Engineer: The surface this nanobody covers is a patch of strands and neighbouring helices, edged by loops, on a PD(D/E)XK endonuclease domain-containing protein from Pseudomonadota.

The target is: MTSQPLLSGLRLPPVDLPAPAAHDLRHWPNLTSAAVCHHAKQLGAAGEALFDAQTLCFGELSLAVGEFFPFDRLILRAPRPLRVQVKTVTLPSPRGYSVEPRKGYRGSPQGMRRYEDDDFDLLAIVILRESVIAYTADMAPRHHVPLSAITHLRRDPRASFDAALAAIEEAALGSTLPAAPSISAEA

The starting nanobody is: QVQLQESGGGLVQAGGSLRLSCAASEHTSSLDGYGWFRQAPGKEREFVAAILSSFGFTYYADSVKGRFTISRDNAKRTQYLQMSSLKPEDTAVYYCAAQDAGRFSLDPSDWDYWGQGTQVTVSS

The two are predicted to dock like this:
């Protein structure tokens, strides 16, 4: 068990942290684009933590998955788990927030690559500085959350989540209805 | 090329209801904003309602809030405008429109595709 509390009187003094990364984030939420870019992994982790907290409040349980998967979370639901990609955006443009969920990460041996349409079921766009999340089942190559949507996301945080679930259920019903056998061959 | 076609316009008495439909010839993955605008004779085209369909966000002009409802059926590539409690002031040509998600706004100049328009006339 790694959760054993520290003994009284063993509280550690503050660690003398290196000046760079953590200090750049002290101006949260008023970060420069350089700071956001430099700390993308840490801010991404913060976005995933916000996702976990919000979906717990929705009554959903999820599992974090390893870096080898094309998604970040599994929401545990009947009839089958939902594969969720969590994308964090921090800095607005004048029109809002944009995300490209199909981009790979820089530094892979093959370079950046796109996710396939069937790599995940649900996209959670975490707008970290506003502490809101927009959910969609739409697998478009790019999404844009306008600034005007922030009010919607605050007023009804689960509306887009419920809409996305409904879209997923509708697509599943369409795929399970009786139909002529598929003749299409896969390449 | 996306082509939009409206239907459901017509003559209706004040207080009545009408449902407009707008079907798209094909879907493109960049379109996410779908909306309705209207233009009365001698006036500029004005925003009526919009939906950002990937998230389900809806927007309404103040003059139609509570009376009009926009919706979208992505499988049918069709958006709808349910109009209730119609007033003579709602008389106009109604245009459906679609726009790229990255350009979403309520300004008509930011919309990429437009229908031909359908007349709605509300009699006293």
């Amino acid at each position: 068990m790694t959760s054993q509390p520290l003994l009284s009187g063993l509280r550690l003094p503050p660690v003398d942290l290196p000046a760079p990364a953590a200090h750049d984030l002290r101006h949260w939420p008023n970060l420069t684009s350089a700071a956001v870019c430099h700390h993308a992994k840490q801010l991404g982790a913060a976005g995933e933590a916000l996702f976990d907290a919000q979906t717990l409040c929705f009554g959903e349980l999820s599992l974090a998955v390893g870096e080898f998967f094309p998604f970040d979370r599994l929401i545990l639901r009947a009839p089958r788990p939902l594969r969720v990609q969590v994308k964090t955006v921090t800095l607005p443009s004048p029109r809002g927030y944009s995300v490209e969920p199909r981009k790979g990460y820089r530094g892979s041996p093959q370079g950046m690559r796109r996710y396939e349409d069937d790599d995940f079921d649900l996209l959670a766009i975490v707008i970290l500085r506003e502490s809101v999340i927009a959910y969609t089942a739409d697998m478009a190559p790019r999404h844009h959350v306008p600034l005007s949507a922030i009010t919607h996301l605050r007023r009804d945080p689960r509306a887009s989540f419920d809409a996305a679930l409904a879209a997923i259920e509708e697509a599943a019903l369409g795929s399970t209805l009786p139909a002529a056998p598929s003749i299409s061959a896969e390449a | 090329q996306v082509q939009l076609q409206e239907s459901g316009g017509g003559l209706v008495q004040a207080g009545g209801s009408l449902r407009l439909s707008c079907a798209a010839s094909e879907h493109t993955s960049s379109l996410d904003g779908y909306g309705w605008f209207r233009q009365a004779p001698g006036k500029e085209r004005e925003f009526v309602a919009a939906i950002l369909s990937s998230f389900g966000f809806t927007y309404y002009a103040d003059s139609v809030k509570g009376r009009f409802t926009i919706s979208r059926d992505n499988a049918k590539r069709t958006q709808y405008l349910q109009m209730s409690s119609l007033k003579p002031e709602d008389t106009a040509v109604y245009y459906c429109a679609a726009q790229d998600a990255g350009r979403f706004s309520l300004d008509p100049s930011d919309w990429d595709y437009w229908g031909q328009g359908t007349q709605v006339t509300v009699s006293s």

How do they meet?

Analyst: Mostly through the binder's CDR2, with some help from CDR3. Binder Phe55 lies against the target's strands, and binder Phe57 against a helix. Numbering is sequential along each chain, not an antibody scheme. All structures and binding changes here are computed predictions, unconfirmed by measurement.

Engineer: Take S54F+T58I+F104Y. Binder Ser54 and Thr58 make backbone hydrogen bonds to the target's Thr136 and His152, Ser54 also touches Asp138, and binder Phe104 rests on the target's Pro146.

Analyst: Computed binding goes down sharply, and no reliable bound arrangement emerges. A ring may crowd the serine's site, but any of these mutations could be responsible.

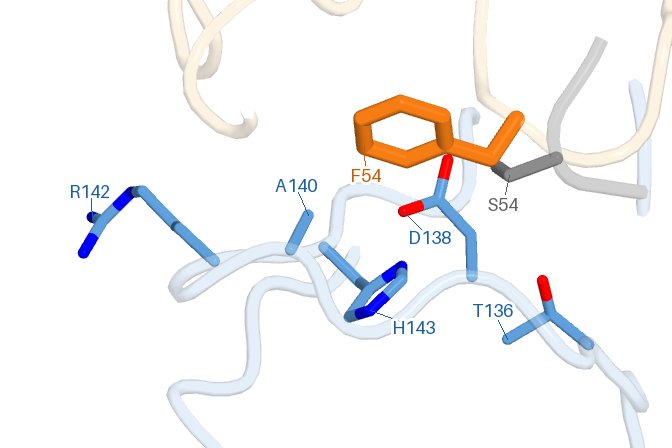
S54F near target Thr136, Asp138 and His143, with the old side chain gray, the new one orange and target residues blue. In every panel, a dashed line is a polar contact in that particular model; the description keeps to bonds found in a majority of the models.

Engineer: What about F57L+R103D? Binder Phe57 covers the target's Ala149, His152 and Leu153, while Arg103 in CDR3 has a backbone hydrogen bond to the target's Arg95.

Analyst: Computed binding goes up a long way, making this variant the baseline. Leu57 keeps His152 and Leu153 and trades Ala149 for Ser160, while Asp103 only grazes Arg95. Binder Phe55 loses its contact with target Tyr135, and binder Tyr59 its hydrogen bond to target Ser148. Leucine may fit the helical surface better, or removing a positive charge near Arg95 may help; the two effects can't be separated.

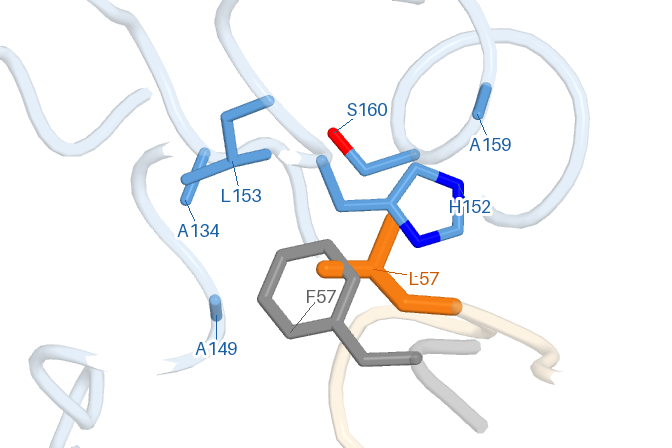
F57L among target Ala149, His152, Leu153 and Ser160.

Engineer: Then L57Y+Y59R+D103T? Binder Leu57 and Tyr59 both lean on the target's His152, and Asp103 has that faint contact with Arg95.

Analyst: That brings a large drop in computed binding, with no dependable placement. Putting a ring back at 57 or replacing the ring at 59 with a charge could disturb packing on the helix.

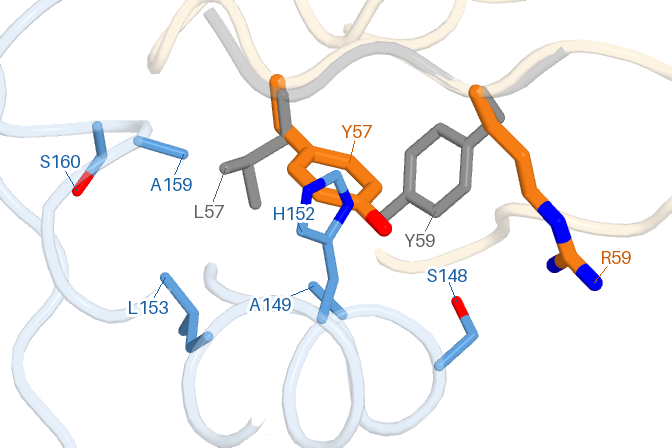
L57Y and Y59R, laid onto the earlier design's pose, near target Ser148, His152 and Leu153.

Engineer: How does S53W+D103L fare? Ser53 in CDR2 has no lasting target contact, and Asp103 still just brushes the target's Arg95.

Analyst: Computed binding goes up, and both mutations join the baseline. Trp53 has no stable contact either, and Leu103 hardly reaches Arg95. The binder shifts, though, gaining hydrogen bonds from its framework Arg72 to the backbone of target Ala163, and from its Gly102 backbone to target His144. The benefit may come indirectly from that reseating.

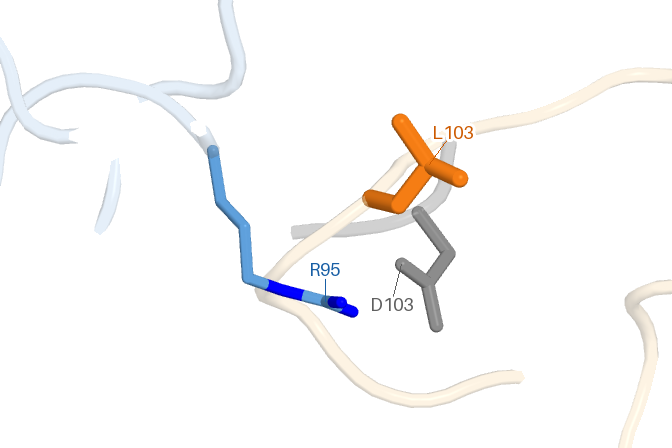
D103L beside target Arg95.

Engineer: Consider F55L+F104Y. Binder Phe55 sits in the strand patch around the target's Ile125, Ala134, Thr136 and Val145. Binder Phe104 lies on target Pro146, now with a backbone hydrogen bond to Ser148.

Analyst: Down goes computed binding, steeply, and the model cannot settle on a complex. Leucine may underfill the broad, largely nonpolar patch. However, F104Y was also in an earlier variant that fell sharply, so its added hydroxyl is a suspect too.

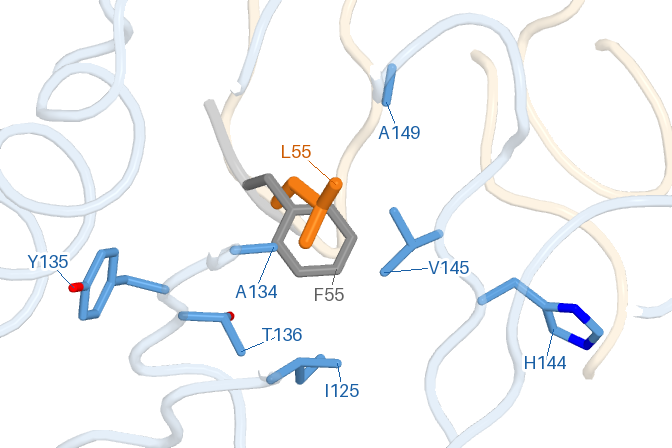
F55L against target Ile125, Ala134, Tyr135, Thr136 and Val145.

Engineer: And L52Y+G102N+L103G? Binder Leu52 touches the target's Pro146, Gly102 bonds through its backbone to target His144, and Leu103 skims target Arg95.

Analyst: Computed binding goes far down, leaving no trustworthy docking. Tyrosine could be too large beside Pro146, and moving the glycine could change how CDR3 bends.

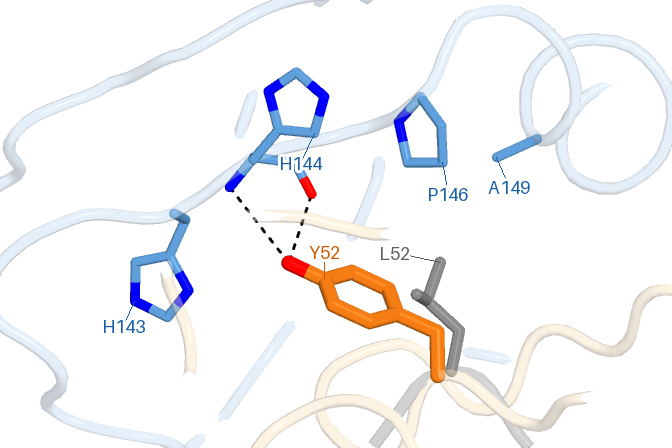
L52Y near target His143, His144, Pro146 and Ala149.

Engineer: What happens with S54Y+L57M? Binder Ser54 holds its backbone bond to the target's Thr136, and Leu57 now contacts target His152, Leu153, Ala159 and Ser160.

Analyst: Computed binding goes down heavily, with the binder's position uncertain. A second ring at 54 accompanying a large loss suggests limited room, though methionine may contribute.

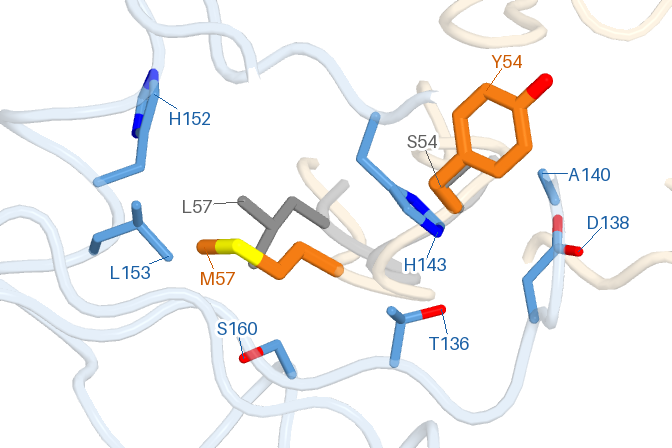
S54Y and L57M near target Thr136, Asp138, His152 and Leu153.

Engineer: Now D32N+S54D+F104I. Asp32 in CDR1 scarcely meets the target's His144, binder Ser54 bonds to target Thr136, and binder Phe104 engages target Pro146 and Ser148.

Analyst: The fall in computed binding is large. In a shifted complex, Asn32 bonds to the His144 backbone, and Asp54 keeps Thr136 and adds a bond to target His143. But Asp54 also sits near the negative Asp138 of the target, Ile104 only grazes Ser148, and binder Gly102 loses its His144 bond. Repulsion and lost packing on Pro146 plausibly outweigh the new hydrogen bonds.

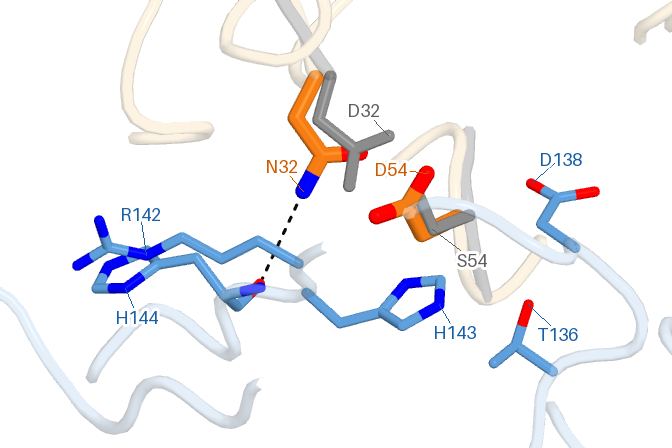
S54D and D32N near target Thr136, Asp138, His143 and His144.

Engineer: What of S54F+F104W? Those binder positions again start from contacts with the target's Thr136, and with its Pro146 and Ser148.

Analyst: Computed binding goes down by a wide margin, without a credible bound geometry. Both mutations add bulk at existing contacts, so crowding at either site is possible.

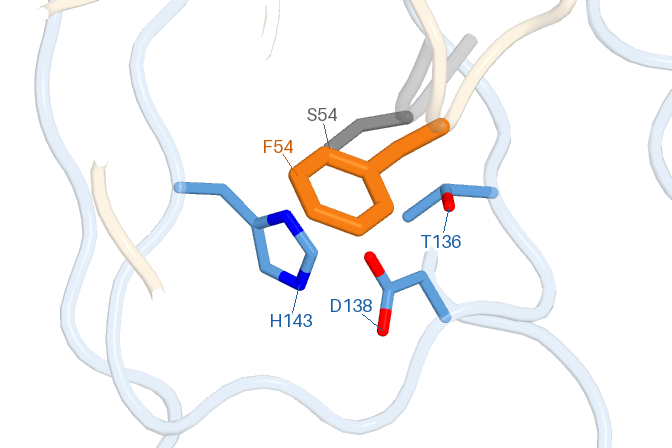
S54F, laid onto the earlier design's pose, beside target Thr136, Asp138 and His143.

Engineer: Try A101T+L103T+F104L, all in CDR3. Ala101 lightly touches the target's His144 and Pro146, Leu103 brushes its Arg95, and Phe104 covers its Pro146 and bonds to Ser148.

Analyst: Here computed binding goes down. All the new side chains make only glancing contacts, and Leu104 keeps neither the firm packing nor the bond. As with isoleucine, a branched chain seems a poor substitute for a flat ring against proline.

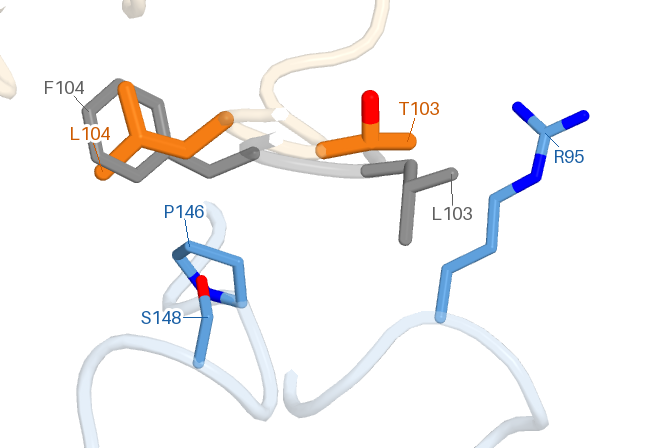
F104L and L103T near target Arg95, Pro146 and Ser148.

Engineer: How about L52F+G56Y+L103D? Binder Leu52 rests on the target's Pro146, while Gly56 and Leu103 just reach target Ala163 and Arg95, respectively.

Analyst: A steep decline in computed binding follows, and no convincing complex forms. Asp103 was tolerated in an earlier baseline, so I suspect the new rings in CDR2 more.

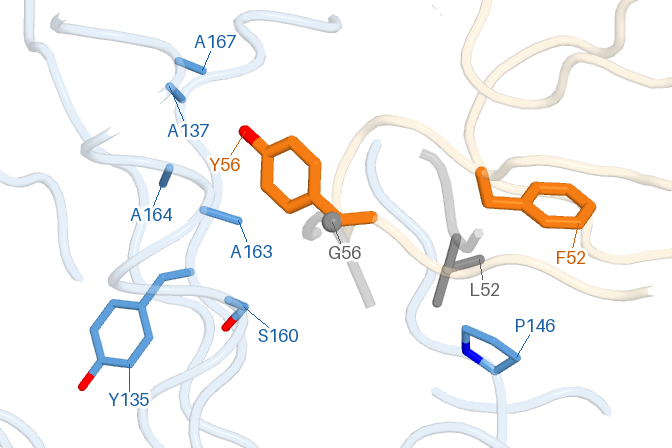
G56Y and L52F near target Tyr135, Pro146, Ser160 and Ala163.

Engineer: Next is T28D+D100T+G102E. Binder Thr28 and Asp100 have no persistent target contacts, and Gly102 has its backbone bond to the target's His144.

Analyst: With this variant computed binding goes up, and it becomes the baseline. Asp28 and Thr100 stay off the target, while Glu102 lies against His144 and makes a backbone hydrogen bond to target Arg95. The binder shifts: its Leu57 gains target Ala149 and its Tyr59 bonds to the backbone of target Ser148, although Phe104 loses its Ser148 bond and Asp32 nears the like-charged target Asp138. An acidic side chain may suit the Arg95 neighbourhood, but Glu102's share of the gain is not isolated.

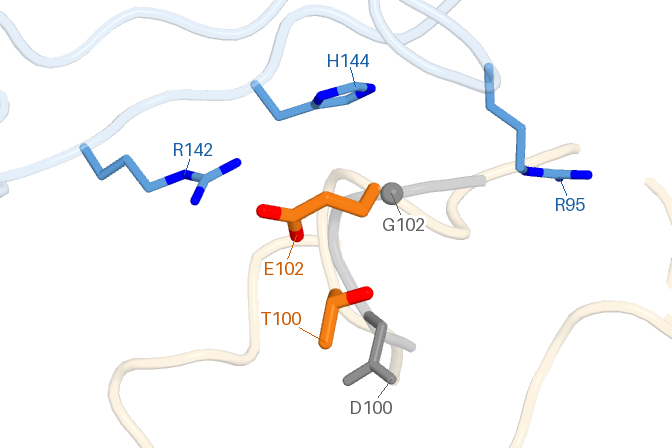
G102E and D100T near target Arg95, Arg142 and His144.

Engineer: What does G56T+L103V do? Binder Gly56 is marginally in touch with the target's Ala163, and Leu103 now lies along target Arg95 with a backbone bond to it.

Analyst: Computed binding goes down. Thr56 makes fuller contact with Ala163, but Val103 hardly reaches Arg95, and binder Leu57 loses target Ala159 and Ser160. The extra contact apparently doesn't repay what is lost, even with Asp32 moving away from Asp138.

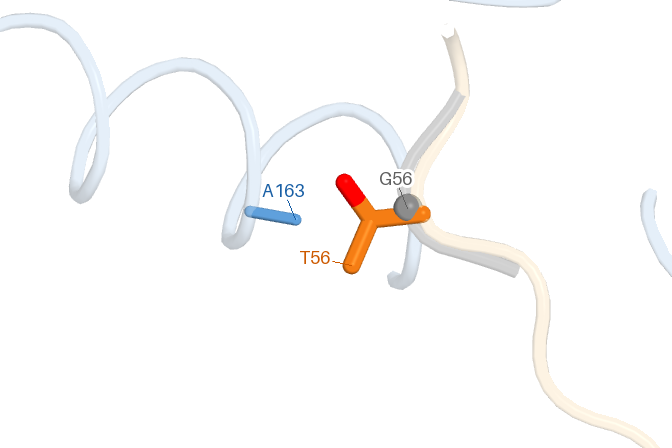
G56T beside target Ala163.

Engineer: And A101H+D110E? In CDR3, Ala101 sits against the target's His144, and Asp110 forms a salt bridge with its Arg95.

Analyst: This pair sends computed binding down. His101 still contacts His144, but Glu110 loses the bridge despite keeping the charge, suggesting that length matters. Binder Glu102 gains packing on Arg95 and Phe104 regains its bond to target Ser148, while Leu57 loses target Ala149 and Tyr59 its Ser148 bond.

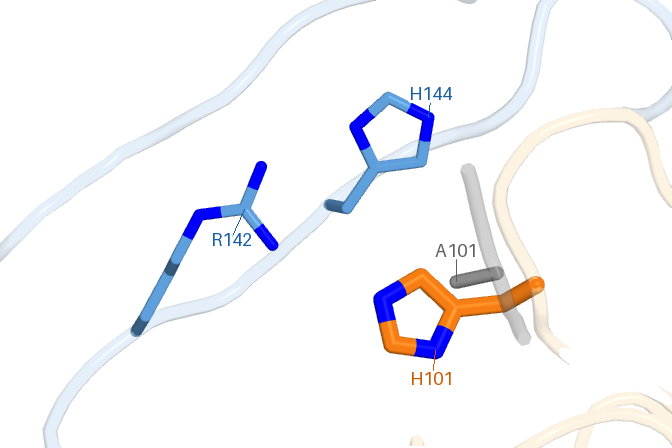
A101H near target Arg142 and His144.

Engineer: Take L52Y+F55Y+D110E. Binder Leu52 meets the target's Pro146, Phe55 fills its strand patch, and Asp110 pairs with its Arg95.

Analyst: Computed binding goes down greatly, and the placement is unreliable. D110E came with a smaller loss before, which points toward the tyrosines: perhaps excess bulk at 52, or a hydroxyl in nonpolar surroundings at 55.

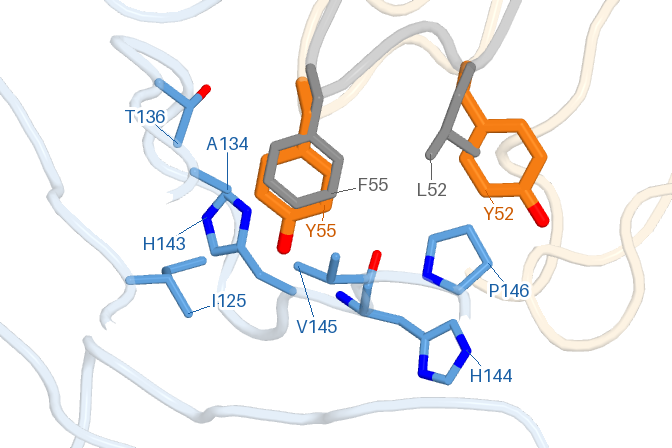
F55Y and L52Y among target Ile125, Ala134, Val145 and Pro146.

Engineer: What about L57M+D110N? Binder Leu57 spans the target's Ala149, His152, Leu153, Ala159 and Ser160, and Asp110 bridges to its Arg95.

Analyst: Computed binding goes down here. Met57 loses Ala159 and Ser160, neutral Asn110 has no regular target contact, and binder Tyr59 lets go of target Ser148. Both reduced helix coverage and the missing charge pair are plausible causes.

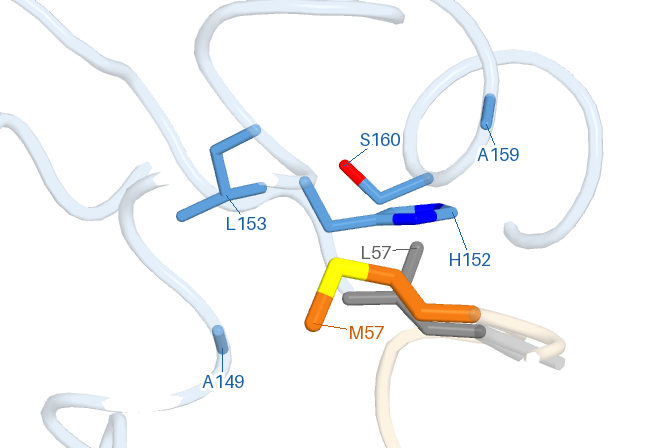
L57M against target Ala149, His152, Leu153, Ala159 and Ser160.

Engineer: Which design is best overall?

Analyst: The one carrying T28D+S53W+F57L+D100T+G102E+R103L. Its computed binding is far above the starting design's, and its interface is predicted with confidence.

Its sequence is: QVQLQESGGGLVQAGGSLRLSCAASEHDSSLDGYGWFRQAPGKEREFVAAILWSFGLTYYADSVKGRFTISRDNAKRTQYLQMSSLKPEDTAVYYCAAQTAELFSLDPSDWDYWGQGTQVTVSS

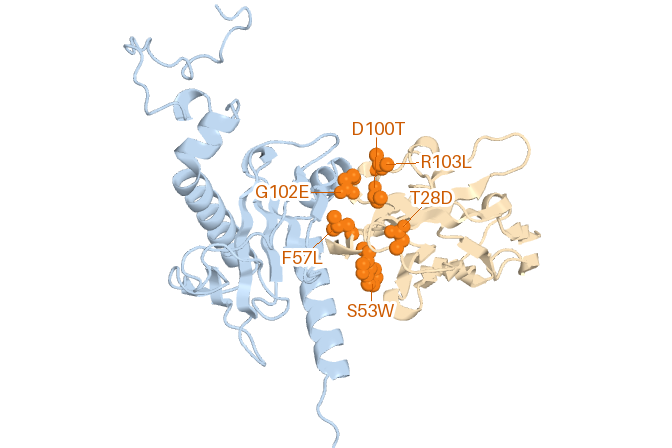
The whole final complex, with the target pale blue, the binder pale orange and side chains that differ from the start as orange spheres.

Engineer: So what does this target want from a binder?

Analyst: In CDR2, the predictions favor phenylalanine at 55 on the target's strand patch, leucine at 57 across its helices, and leucine at 52 beside its Pro146. They favor a small, neutral serine at 54, bonding to target Thr136 and Asp138, with binder Thr58 and Tyr59 holding the helix at His152 and Ser148.

In CDR3, they favor phenylalanine at 104 on target Pro146, Ala101 and Glu102 against target His144, Leu103 along target Arg95, and the short, charged Asp110 bridging to that arginine.

They disfavor rings at binder positions 52, 54 and 56, an acid at 54 beside target Asp138, and even similar-looking replacements at 55, 104 and 110. Every variant combines mutations, so each preference remains an inference.